The target is a bacterial HTH arsR-type domain-containing protein.

Target sequence: MSPRKCVNLESSESTPVPDRSQDDAELARLAWAIAHPARVRILRLLLAQEACVCGDLVSQLDLAQSTVSQHLKILKESGLVVGEIDGVKTCYGVNPAALRRLRVLIAEF

Starting nanobody, numbered sequentially rather than by an antibody scheme: DVQLVESGGGLVQAGGSLRLSCAASGFKFVIWAMYWGRQAPGKGREWVSGINAFGTKTAYASSVKGRFTISRDNAKNTLYLQMNNLKPEDTALYYCARGLGSNSLSSLSAMGHWGQGTQVTVSS

Predicted complex (target, then binder):
């Protein structure tokens, strides 16, 4: 294989970049939502279960309750996590469609 | 309000097939494990099959393994049970159930909210 060479972007020999502005924005929102070790750990905790997790998620995470609540809000607003009240408990699960979308968007690199 | 409505039951000859459906509403189907249970005449309820929220893991009672297939369509909020090579001992009222947030796919105690059921009768 020939060694790779740098490309001068002001040169007519550069490859045009496709306009993917909608997908780029979506990828950025989803990636930002997971860009914290605590949020990755929350996702791993939820994904380790075969179903949603109800009850005291805080006790599993060695973090202050206010911190866990902030991270869950971020994850919920991104669409990666779904929360639902079931009686007196709140139950959380990963949204499979959103997780799959993130995987697809990354794989397109 | 959790609502689960089963359909697709009926009378079938031994060796035949049926496909049960369960239409779910009143909860966020995509995050819950789902189950089929059944109750034969004069017997208690028993677990038949379970499927995780993602649809990537399944479990079956030994009496139905290899003959029954559980599946789900998260876009349609629908749970399915394909039943092949039916036997007279499969005669029962079949129930769809939502989980309770348990990690078990194979336990009757993990099955929380139950539907009304659909009757399956297998003649010899």

Every structure and binding outcome here is a computer prediction, not a measurement.

Problem: The starting nanobody is the first template. What does A33F, which adds an aromatic ring to CDR1, do?

Solution: Predicted binding is weaker. Neither design can be placed reliably on the target, so contacts cannot say why.

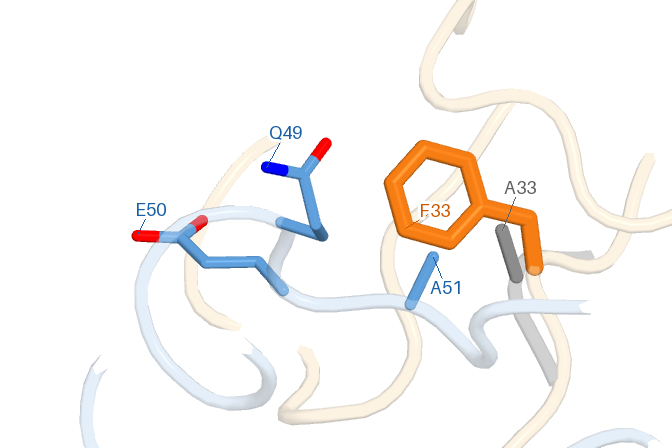
A33F near target Q49, E50 and A51, with the old side chain gray, the new one orange and target residues blue. Only one of the repeated predictions is pictured each time, with dashes for its possible hydrogen bonds; the description keeps to bonds found in a majority of the models.

Problem: How does G101M fare, giving a flexible CDR3 glycine a long side chain?

Solution: Predicted affinity is lower. The binding geometry remains uncertain, and so does the cause.

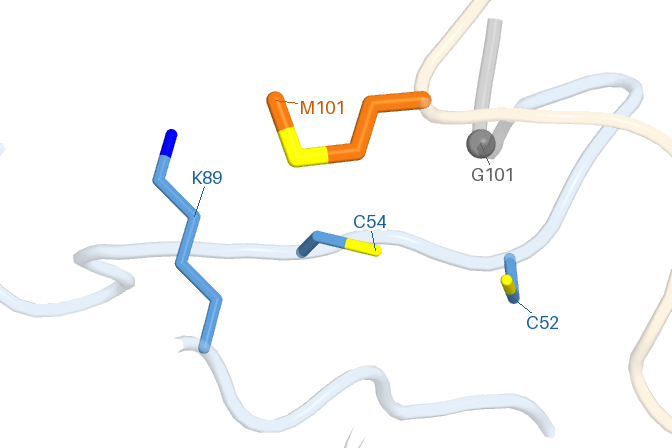
G101M with target C52, C54 and K89.

Problem: What happens when F27R trades a CDR1 ring for a positive charge?

Solution: The candidate is expected to be a weaker binder, again without a dependable structure to interpret.

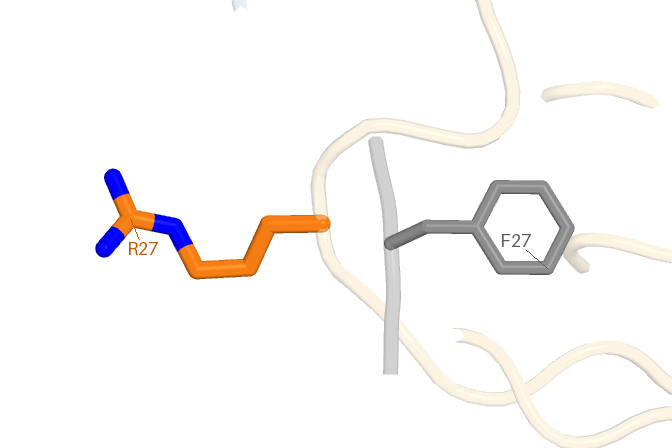
F27R, with the old binder laid onto the new pose and no target residue close enough to draw.

Problem: What about A33Y, a ring bearing a hydroxyl in CDR1?

Solution: It is expected to reduce affinity, as phenylalanine does. There are no trustworthy contacts to compare.

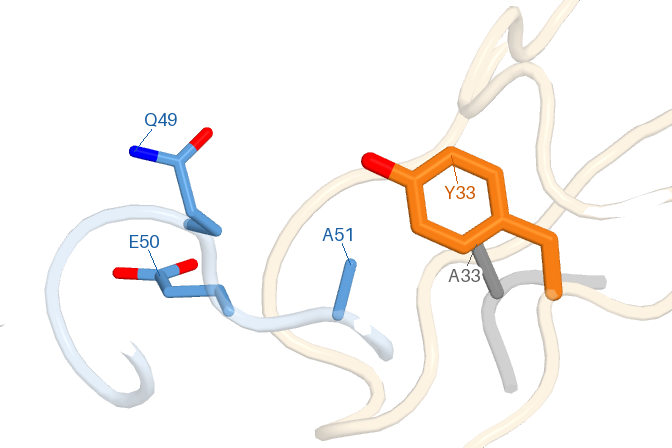
A33Y with target Q49, E50 and A51.

Problem: K28T replaces a long, charged CDR1 side chain with a short, polar one. What follows?

Solution: Predicted binding is stronger, and this candidate becomes the template. The nanobody now takes a credible position, with its T28 resting against target V82 and forming both backbone and side-chain hydrogen bonds with target E84. Threonine offers a methyl and a hydroxyl close to the backbone, which plausibly suits these neighboring nonpolar and acidic residues.

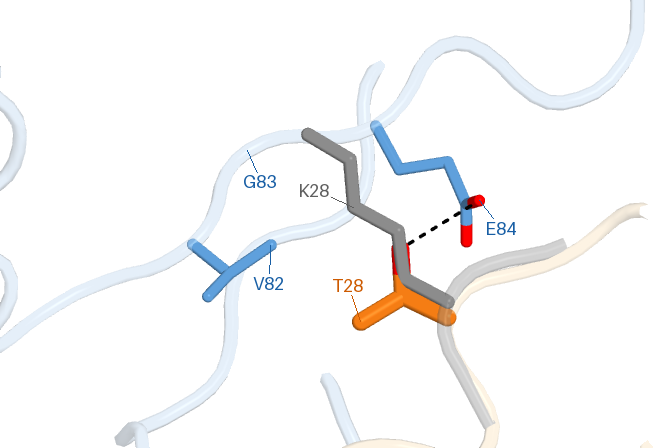
K28T with target V82, G83 and E84.

Problem: How does the template respond to A53N, which puts an amide in CDR2?

Solution: The substitution is predicted to destabilize the complex. Binder A53 shares a backbone-to-backbone hydrogen bond with target E50, whereas the candidate has no well-defined placement. Asparagine could in principle make the same bond, so the reason is unclear.

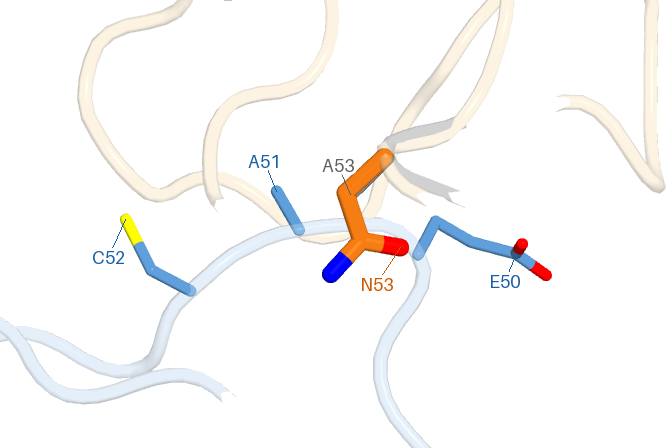
A53N with target E50, A51 and C52.

Problem: F54K exchanges a hydrophobic CDR2 ring for lysine. What is the effect?

Solution: Predicted affinity is much higher, and the template now carries K28T/F54K. Binder F54 lies against target L47, V94 and P96, while K54 only grazes L47. In CDR3, N103 gains packing against target E50 and L105 loses it. Giving up hydrophobic contact does not itself explain the gain, but removing the ring may let the loops settle more favorably.

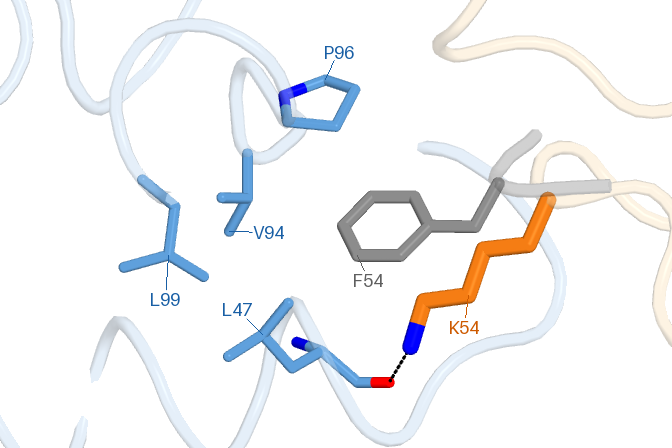
F54K with target L47, V94, P96 and L99.

Problem: What comes of enlarging a hydrophobic CDR1 residue with I31W?

Solution: Predicted binding is much weaker. Binder I31 pairs its backbone with that of target C52 and nestles against C52, V82 and G93. With tryptophan, no reliable arrangement emerges, suggesting that the double ring is too large for this spot.

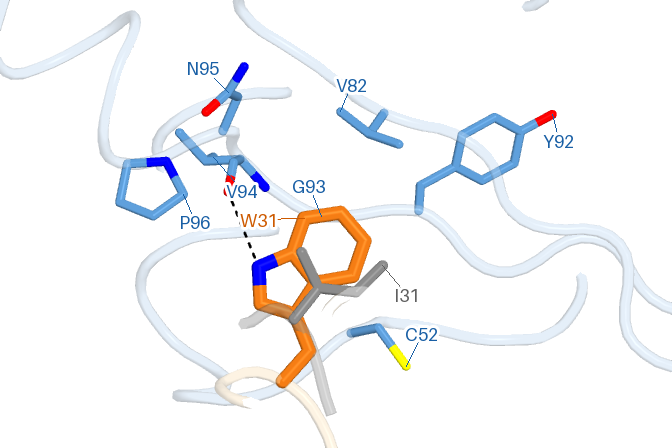
I31W with target residues including C52, V82 and G93.

Problem: T28R puts a long, positive side chain in CDR1. How does it compare with threonine?

Solution: It is expected to reduce affinity sharply. Binder R28 keeps the contact with target V82 and the backbone hydrogen bond to E84, but its side chain leans on E84 without threonine's hydrogen bond. Since lysine also trails threonine, a short hydrogen-bonding group appears to matter more here than opposite charge.

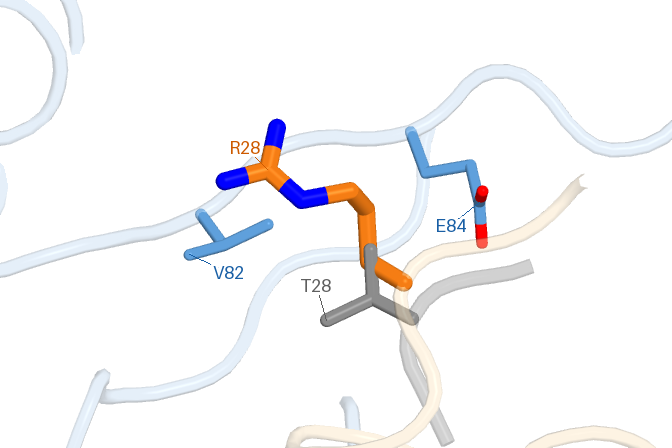
T28R with target V82 and E84.

Problem: I31L swaps a CDR1 residue for its isomer. What does that do?

Solution: Predicted affinity is far lower. Binder L31 retains the backbone bond to target C52 and the same neighbors, C52, V82 and G93, but binder T28 loses its packing against V82. That is a small visible change for so large a drop. Together with the tryptophan result, it suggests that isoleucine's exact shape matters.

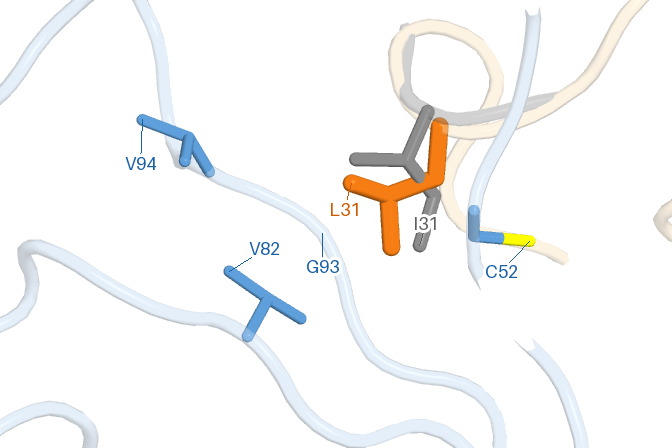
I31L with target C52, V82, G93 and V94.

Problem: What is the result of A53R, which places arginine in CDR2?

Solution: Predicted binding is essentially unchanged, and the template keeps alanine. Binder R53 preserves the backbone bond with target E50, hydrogen-bonds to the backbones of L47 and Q49, and lies against E50 and A51. Binder H113 also gains a hydrogen bond to target D86. The cost of ordering and desolvating arginine may cancel these additions.

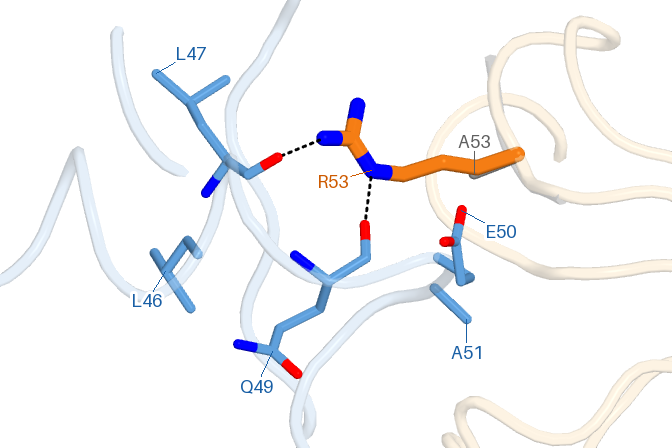
A53R with target L46, L47, Q49, E50 and A51.

Problem: R98N makes a CDR3 side chain shorter and neutral. How does the candidate fare?

Solution: It is expected to be a much weaker binder. Binder R98 forms a salt bridge with target D86, while N98 has no lasting contact with the target. Binder W32 also loses its packing against target C54, although binder A53 gains some against target A51. The missing charge pair is the likeliest cause.

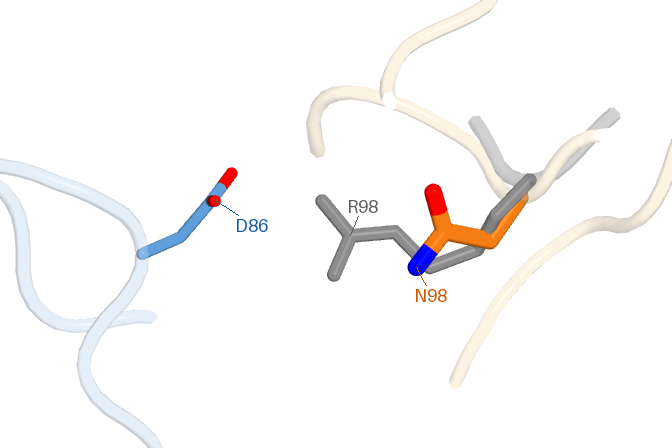
R98N with target D86.

Problem: What does the small, polar CDR1 substitution A33N do to this template?

Solution: It is predicted to destabilize the complex. Binder A33 only brushes target E50 and A51, whereas N33 presses against A51, as binder A53 now does too. Closer contact brings no benefit, perhaps because there is little room for more than a methyl group.

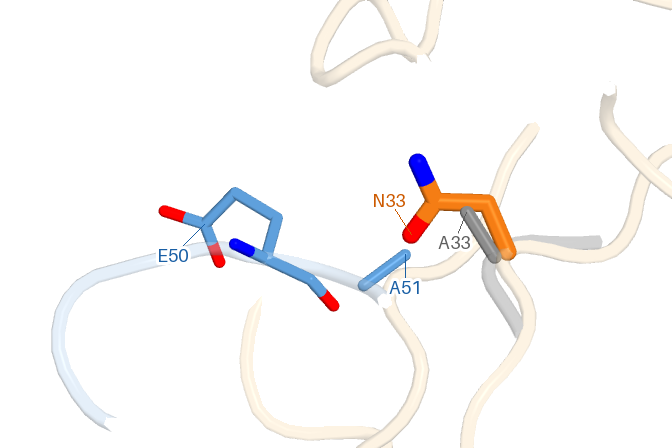
A33N with target E50 and A51.

Problem: W32D replaces a large CDR1 aromatic with a small acid. What happens?

Solution: Predicted binding is far weaker. Binder W32 spreads across target C52, C54, D86 and C91 and hydrogen-bonds to E84, while the candidate cannot be positioned with confidence. Aspartate probably forfeits that broad surface and brings a negative charge near two target acids.

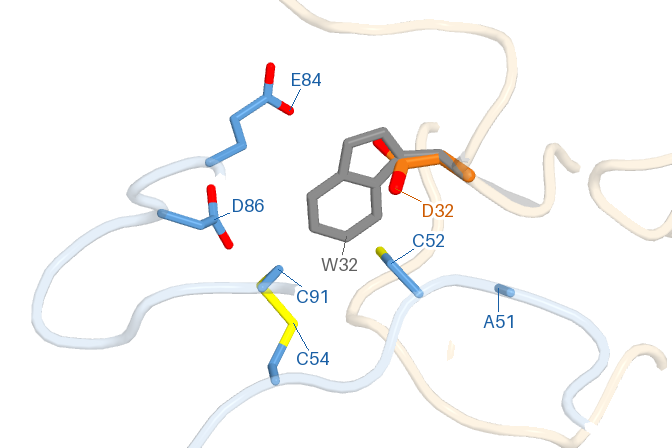
W32D laid onto the earlier design's pose, with target residues including C52, C54, E84, D86 and C91.

Problem: How does F27R in CDR1 behave now that the template carries K28T/F54K?

Solution: Predicted affinity is much lower. Binder F27 makes only glancing contact with target E84, yet replacing it leaves the binding geometry unresolved. Direct contacts do not explain this. The ring may support the shape of CDR1, which would fit arginine's poor showing on both templates.

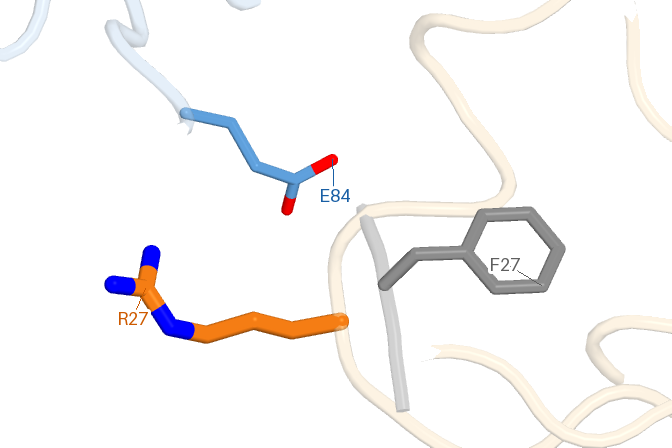
F27R laid onto the earlier design's pose, with target E84.

Problem: What changes when N52S shortens a polar side chain in CDR2?

Solution: The substitution is expected to reduce affinity. Binder N52 both touches target E50 and hydrogen-bonds to it, while S52 keeps only the touch. Serine's hydroxyl probably falls short of the position that the amide reaches.

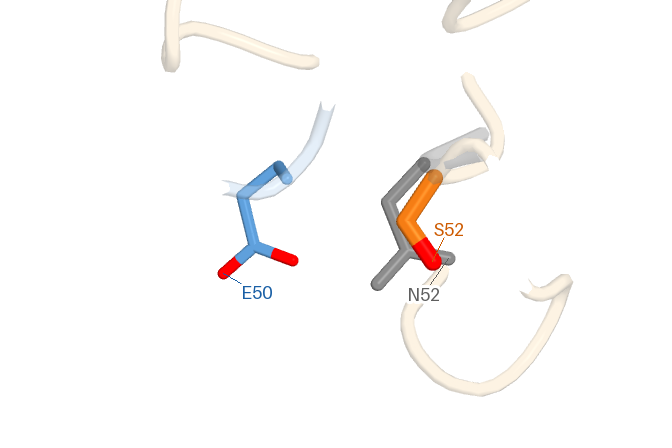
N52S with target E50.

Problem: And A33V, a modest nonpolar enlargement in CDR1?

Solution: Predicted binding is weaker. Binder V33 sits against target E50 and A51, which alanine only skims. Phenylalanine and tyrosine on the starting template, and asparagine and valine on this one, all trail alanine, so size seems a likelier cause than polarity.

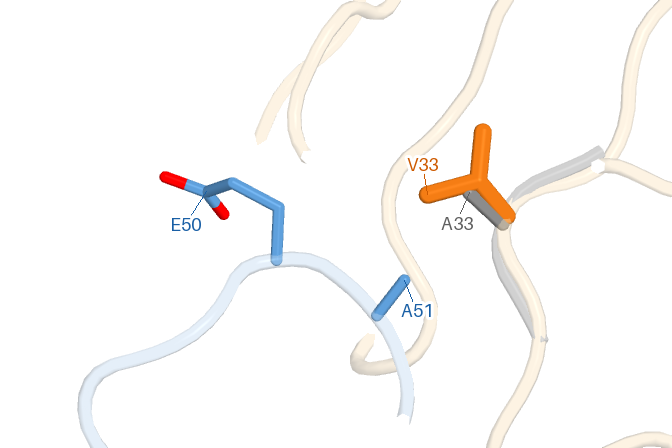
A33V with target E50 and A51.

The best design overall is K28T/F54K, with much stronger predicted binding than the start and an interface modelled with moderate confidence.

Final sequence: DVQLVESGGGLVQAGGSLRLSCAASGFTFVIWAMYWGRQAPGKGREWVSGINAKGTKTAYASSVKGRFTISRDNAKNTLYLQMNNLKPEDTALYYCARGLGSNSLSSLSAMGHWGQGTQVTVSS

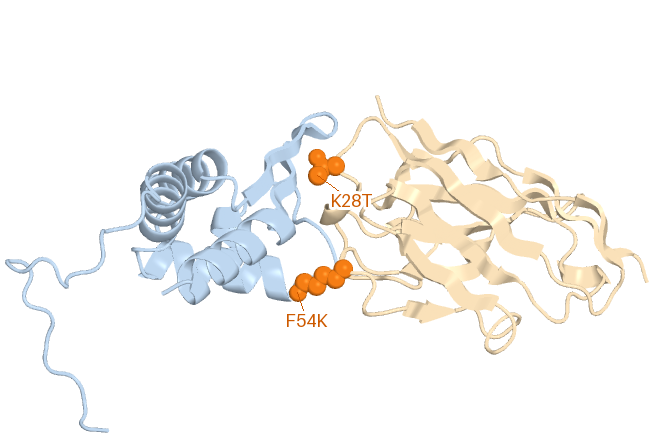
The whole final complex, with the target pale blue, the binder pale orange and the side chains changed by K28T/F54K as orange spheres.

For this target, the predictions favor a closely fitted CDR1. Binder position 28 suits a short hydrogen-bonding threonine beside target V82 and E84. Position 31 suits isoleucine's particular branching against target C52, V82 and G93, and position 32 a broad tryptophan that covers C52, C54, D86 and C91 while bonding to E84. Binder V30 adds contact with target P96, though no candidate tests it. Nearby, the binder does best with phenylalanine at 27 and a small alanine at 33.

In the other loops, the predictions favor well-placed partners for the target's acids: arginine at binder position 98 for D86, and asparagine at 52 for E50. Target E50 also meets the backbone of binder A53, forms a salt bridge with binder K57 and, along with target Q49, hydrogen-bonds to binder N103, although K57 and N103 are untested. At binder position 54, lysine is strongly preferred to phenylalanine despite touching less of the target.

The predictions argue against reshaping binder residues 31 and 32, enlarging 33, placing arginine at 27 or 28 or asparagine at 53, and shortening 52 or 98. Extra contacts alone, as at 33 and 53, are no assurance of higher predicted affinity.